# Fitting a minibinder to the helical face of a phosphotransferase IIA component

The surface covered by our binder is mostly helical, with hydrophobic side chains set among polar and charged ones. It belongs to the lichenan-specific phosphotransferase enzyme IIA component of Clostridium.

Target sequence: MEGMELIAFNIISNVGTAKSMGIQALIKGRGGNVEEAEKLLEDASVFMREGHKSHAQLIQEEAKGNKQELSLILMHAEDQLMASEIILSLAKEILYMQKEINDLKKK

Starting minibinder, 85 residues: SNPYEIFIPALKFFNEAGILPPDQYEEMIELLENGTLEEILEKLEELIKEYQEKKFEDPENFELLKDFADILIALYLLIKKEKNQ

Structure prediction before any mutation:
Amino acid sequence: MEGMELIAFNIISNVGTAKSMGIQALIKGRGGNVEEAEKLLEDASVFMREGHKSHAQLIQEEAKGNKQELSLILMHAEDQLMASEIILSLAKEILYMQKEINDLKKK
Amino acid sequence: SNPYEIFIPALKFFNEAGILPPDQYEEMIELLENGTLEEILEKLEELIKEYQEKKFEDPENFELLKDFADILIALYLLIKKEKNQ
């Protein structure tokens, strides 16, 4: 549990940061700062990758047959991972739409 | 090998985003590097209380302020578990 709790906290910190970067990217893109928004999404993907690496350690332990007790921290790490994946995927689509809207305004 | 260091990149981002003011960011980093667990917990309790209220005062930044409060709570829990061991 103790080592697995640290992995859960590592997931939370990384994917939570990625999620917040996605939200900031949407704010910047809505304000017309598309280049800054794109950099935020690139940086967010780095944090997301780190979160996935940590999550893979949990999956490997499960595959080895090592049972893990459920905890609120572990469940929170899982819900943050899913939420962050969804937010970043949507942020990429919304930023694309923001770019097309900006292009239409120039005409 | 300081387990709280895994939260430093999050603190840096929220400082760069304008959510965590520079003086509070620098104080938090100093505490994480040089403070006692009790000093860190006291500061985190103060910030958590502040940001739980702040998110309702600034609707344009509600989600970022909520996310920051959530990160502070996660860090608080990690340090609380370390102190009690």
């Amino acid at each position: 549990m103790e080592g697995m709790e640290l992995i859960a906290f590592n997931i939370i910190s990384n994917v939570g940061t990625a999620k917040s970067m996605g939200i900031q990217a949407l704010i910047k893109g809505r304000g017309g700062n598309v280049e800054e928004a794109e950099k935020l999404l690139e940086d967010a993907s780095v944090f997301m990758r780190e979160g996935h690496k940590s999550h893979a350690q949990l999956i490997q332990e499960e595959a080895k047959g090592n049972k893990q007790e459920l905890s609120l921290i572990l469940m929170h790490a899982e819900d943050q991972l899913m939420a962050s994946e969804i937010i970043l995927s949507l942020a990429k689509e919304i930023l694309y739409m923001q770019k097309e809207i900006n292009d239409l305004k120039k005409k | 090998s300081n387990p709280y260091e895994i939260f430093i990149p999050a603190l840096k981002f929220f400082n760069e985003a304008g959510i965590l003011p520079p003086d509070q960011y620098e104080e938090m980093i100093e505490l994480l590097e040089n403070g006692t667990l009790e000093e860190i917990l006291e500061k985190l309790e103060e910030l958590i209380k502040e940001y739980q209220e702040k998110k309702f005062e600034d609707p344009e930044n509600f989600e970022l302020l909520k996310d920051f409060a959530d990160i502070l709570i996660a860090l608080y829990l990690l340090i609380k578990k370390e102190k009690n061991q």

Everything said here about structures and binding outcomes is computed rather than measured. Each round makes substitutions in the template, meaning the best design so far, and compares the variant with it.

## The middle of the face

Is the A10→Q, F14→G variant predicted to hold onto the target as well as before? No, far less well. In the template's helix 1, A10 grazes target T17 and F14 rests against target S20. The variant cannot be placed reliably, so we can only infer a cause: glutamine may crowd the interface, while glycine removes a ring and tends to loosen helices.

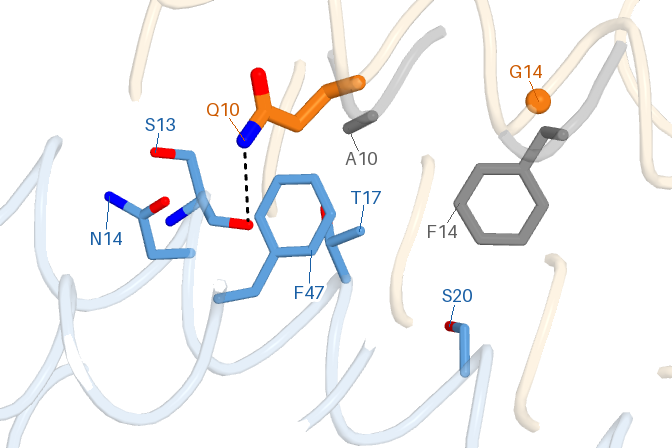
Binder A10→Q and F14→G near target S13, T17 and S20, with old side chains gray, new ones orange and target residues blue. Here and below, any dashes link polar atoms that lie close in one sampled model; some don't hold up in repeat predictions, and the text doesn't count them.

Would F14→S with L64→Y be a gain or a loss for binding? A large predicted loss. The ring against target S20 goes again, and a bulkier side chain replaces the helix 4 leucine that meets target S20, I23 and I27. With no dependable model of this complex, either substitution could be responsible.

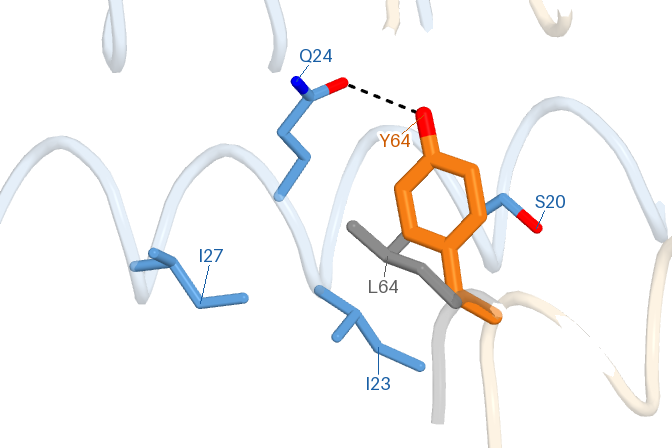
Binder L64→Y beside target S20, I23, Q24 and I27.

Would E60→F with I71→V bind better or worse than the template? Worse, the prediction says. Loop residue E60 has no stable partner, whereas F60 reaches target I23 and I27, and V71 settles against target S13, which I71 only brushes. But the binder shifts, and its I6 and F7 leave target F9. The new contacts may not repay that cost.

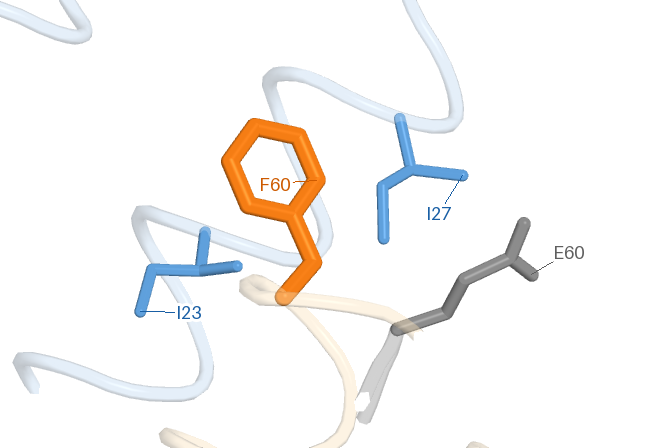
Binder E60→F near target I23 and I27, with the old binder laid onto the new pose.

Does the modelled hold survive A10→L with F13→I? No, it weakens greatly. L10 reaches target S13, T17 and F47, well beyond alanine's range. I13 keeps target T17 and M21 and adds F47, but gives up the ring's contacts with S20 and Q24. The binder moves again, suggesting that this redistribution of bulk seats helix 1 poorly.

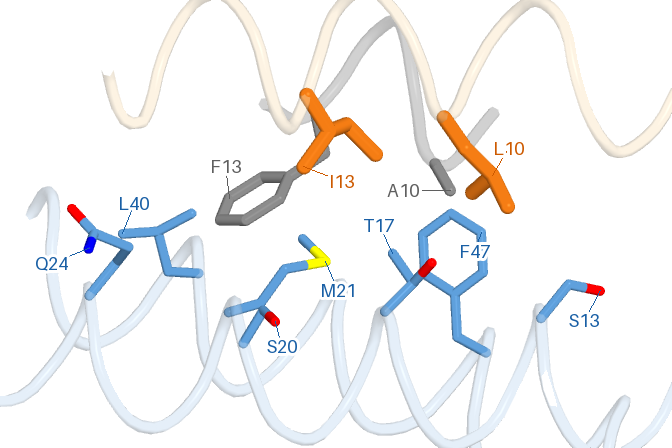
Binder A10→L and F13→I among target S13, T17, S20, M21, Q24 and F47.

Is F13→L with E63→F a gain or a loss? A large loss in predicted binding. In the template, F13 spans target T17, S20, M21 and Q24, while E63 lies against target I23. Leucine may cover that patch less well than a flat ring, but the variant has no trustworthy placement to check this against.

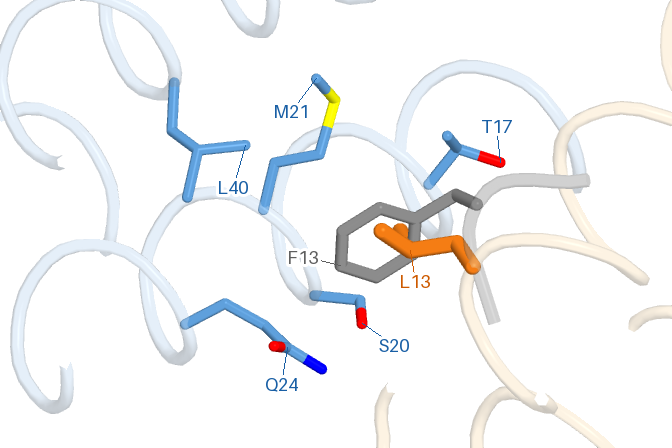
Binder F13→L facing target T17, S20, M21 and Q24.

## Helix 4 and its neighbours on helix 1

Should we expect K66→E with L78→V to bind better or worse? Better, by prediction, and this variant becomes the template. K66 sits near the equally positive target K19, whereas E66 has no lasting contact, so any benefit there probably comes from removing repulsion. V78 trades target F9 for E5 and I73, and binder D70 gains a hydrogen bond to target H76. We cannot divide the credit between the substitutions.

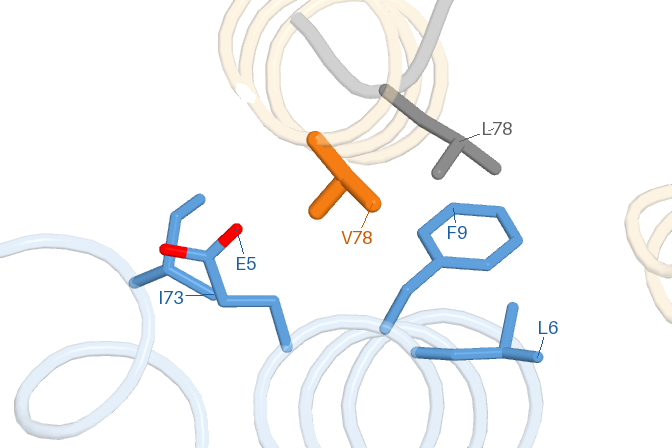
Binder L78→V near target E5, L6, F9 and I73.

With F13→Y and V78→L, does the binder hold on as well as before? No, its computed hold is far weaker. Y13 keeps target T17 and M21 but loses S20, and L78 returns from target E5 and I73 to F9. The added hydroxyl may fit poorly, though restoring leucine could also contribute.

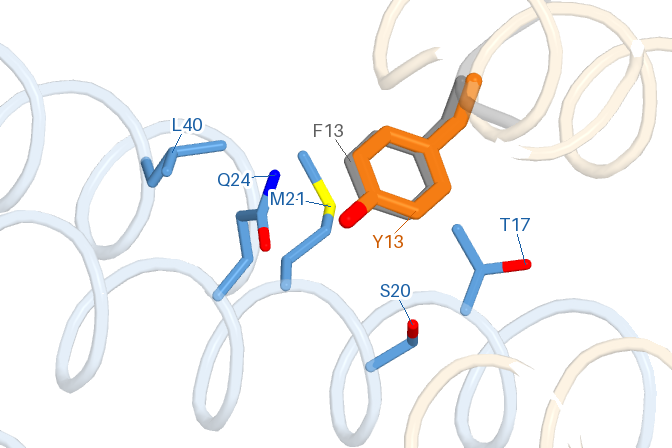
Binder F13→Y beside target T17, S20, M21 and Q24.

Would D70→Q with E82→N bring a gain or a loss? A predicted loss. D70 lies against target H76 and hydrogen-bonds to it, while the longer, neutral glutamine hardly meets it. Binder position 82 merely skims the target, at E2 before and E5 after, so the missing bond is the likelier cause.

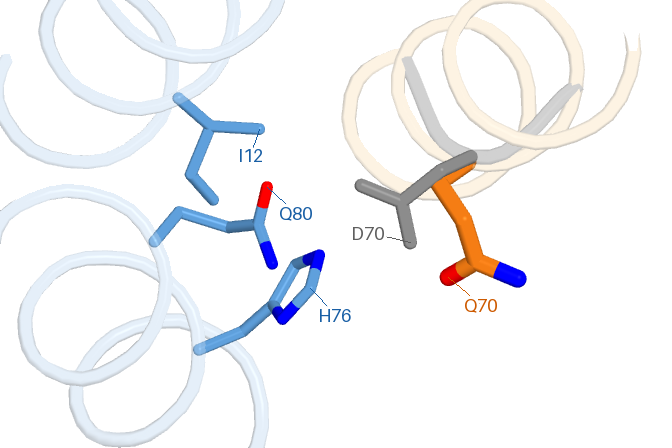
Binder D70→Q with target I12, H76 and Q80.

Does F14→N with I71→N bind better or worse than the template? Far worse, as modelled. N14 loses the ring's contact with target S20. N71 hydrogen-bonds to target S13 but abandons isoleucine's packing against target F9 and G16. A new polar bond seems a poor exchange for these hydrophobic side chains.

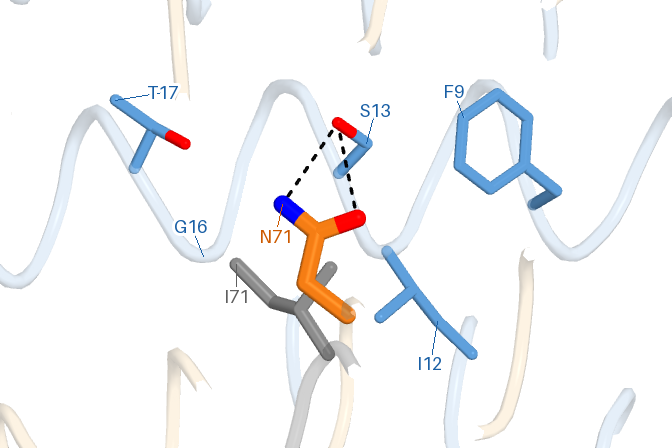
Binder I71→N near target F9, I12, S13 and G16.

Can the I6→V, E57→S variant keep the same hold? Yes, it is predicted to do about as well, and the template stays. Valine retains target F9 while losing L6 and N10, and position 57, on binder helix 3, has no regular target contact either way. Isoleucine's extra reach appears dispensable.

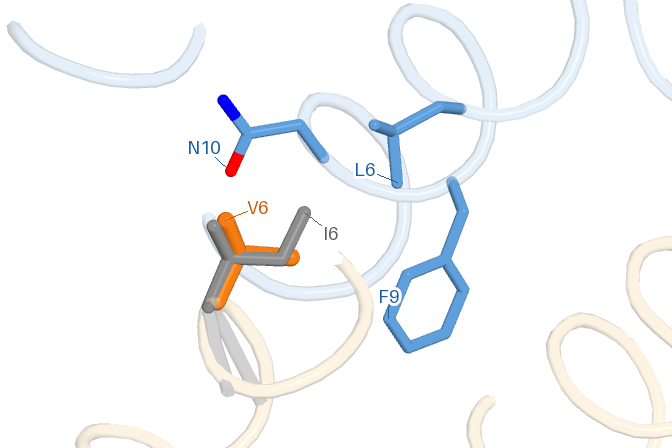
Binder I6→V beside target L6, F9 and N10.

Is A74→I with K81→H a gain or a loss? Neither, by prediction, so we keep the template. I74 adds target H76 to alanine's contacts with F9 and I12, while H81 replaces a salt bridge to target E5 with a hydrogen bond. The effects may both be small, or they may cancel.

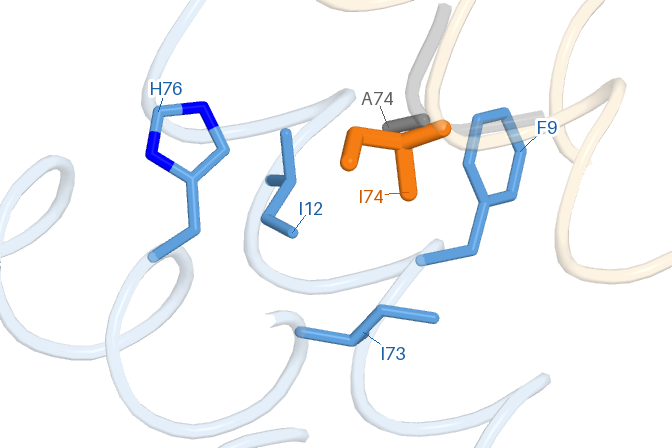
Binder A74→I among target F9, I12, I73 and H76.

Would I71→Y with L77→F bind better or worse? Far worse in the prediction, with no credible bound arrangement. L77 has no settled target contact in the template, but I71 fits against target F9, S13 and G16. A glycine there means a close approach to the target's backbone, plausibly too close for tyrosine.

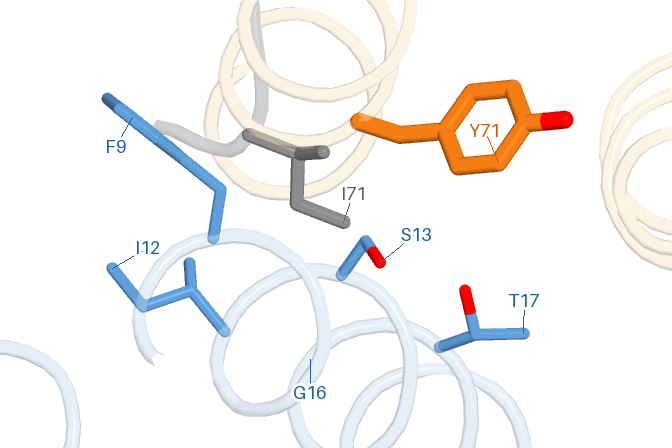
Binder I71→Y facing target F9, I12, S13 and G16.

## Around target F9 and along helix 1

Does the I6→T, L75→F variant hold on as well as before? Yes, and the predicted hold is even better, making this the template. Threonine, branched like isoleucine, stays against target F9, lets go of L6 and turns packing against N10 into a hydrogen bond. F75 meets target F9 as leucine does, now ring against ring. Binder S1 also gains hydrogen bonds to target E2 and N10. Either substitution, or both, may supply the advantage.

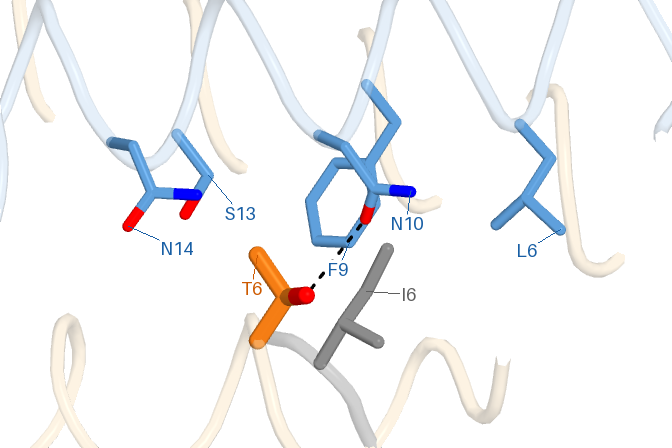
Binder I6→T near target L6, F9, N10 and S13.

Would F13→A with A74→Y be a gain or a loss? A large computed loss. A13 keeps target T17 but cannot reach S20 or M21. Y74 retains target I12 and exchanges F9 for I73 and H76. Every variant replacing binder F13 fares far worse, which points to that ring, although it never changes alone.

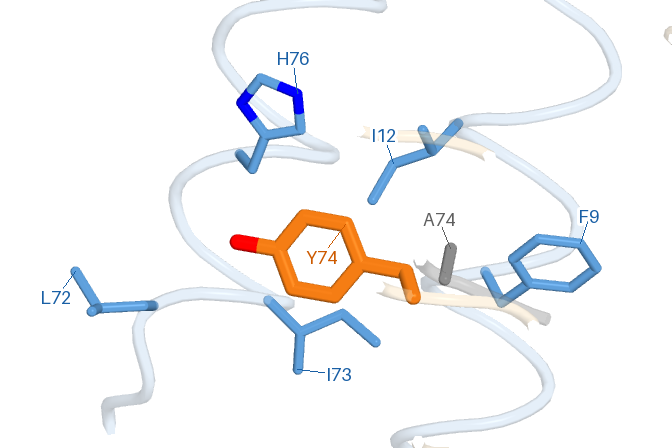
Binder A74→Y beside target F9, I12, I73 and H76.

Is P3→L with F7→K expected to bind better or worse? Far worse. L3 touches target L6 and F9 just as proline does, and K7 keeps target F9 while adding a hydrogen bond to N10. These local contacts do not explain the drop. Binder S1 loses its hydrogen bonds, however, and a flexible, charged lysine may be a poor stand-in for an aromatic ring.

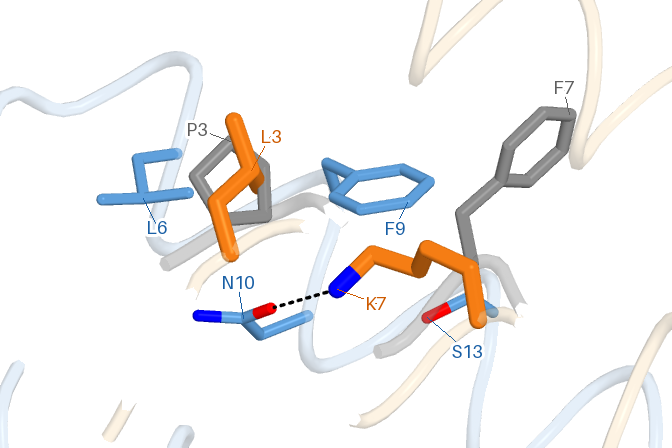
Binder P3→L and F7→K with target L6, F9, N10 and S13.

After S1→H and A10→S, does the binder hold on as well? Yes, about equally in the model, and the template is unchanged. H1 gives up serine's hydrogen bonds to target E2 and N10. S10 forms new ones to target S13 and T17, which alanine only grazes, so one change may offset the other.

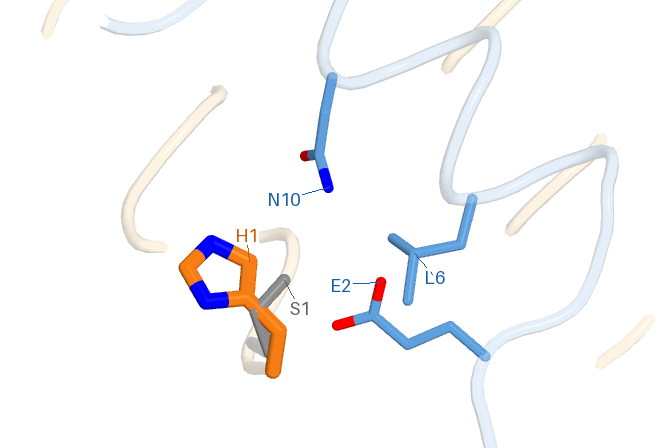
Binder S1→H near target E2, L6 and N10.

Would P3→A with P9→K be a gain or a loss? Neither for predicted binding, so the template stands. A3 keeps target F9 but loses L6, and K9 rests on target F47 as proline does. Binder S1 again loses its hydrogen bonds, which suggests they are not essential.

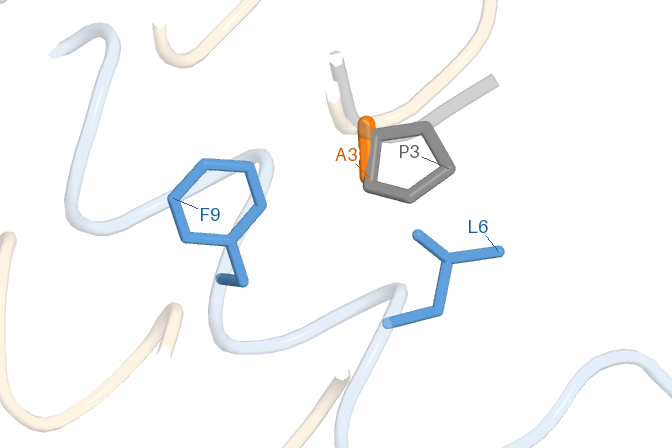
Binder P3→A beside target L6 and F9.

## The whole interface

The best design overall carries I6→T, K66→E, L75→F and L78→V. It is predicted to bind far better than the start, with a confidently modelled interface.

Final sequence: SNPYETFIPALKFFNEAGILPPDQYEEMIELLENGTLEEILEKLEELIKEYQEKKFEDPENFELLEDFADILIAFYLVIKKEKNQ

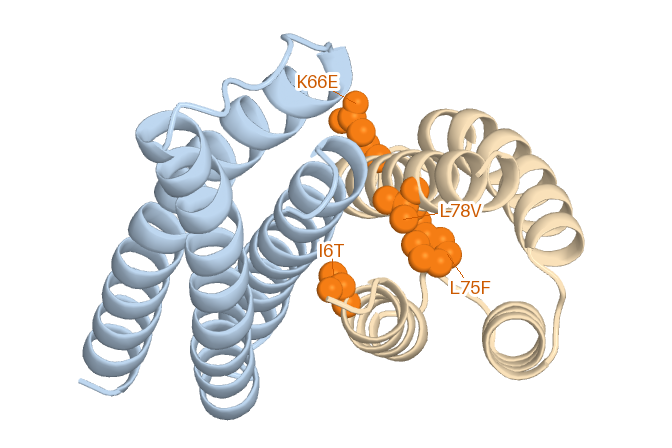
The final complex, with the target pale blue, the binder pale orange and side chains that differ from the start as orange spheres.

What, then, does this target want? Because the substitutions come in pairs, preferences at single positions remain inferences. The predictions favor surrounding target F9 with binder rings at 7 and 75 and compact branched side chains at 6 and 78, with T6 also bonding to target N10. They favor binder phenylalanines at 13 and 14 over the patch formed by target T17, S20 and M21, leucine at 64 against target I23, and isoleucine at 71 against target I12 and S13.

Around that packing, they favor complementary polar groups: binder E63 and D67 by target K19, binder D70 by target H76, and a partner for target E5 at binder position 81. Binder positions 1, 9 and 57 seem more forgiving. The predictions argue against a positive charge at binder position 66, bulk at 10, a polar or oversized side chain at 71, and replacing the phenylalanines at 7, 13 or 14.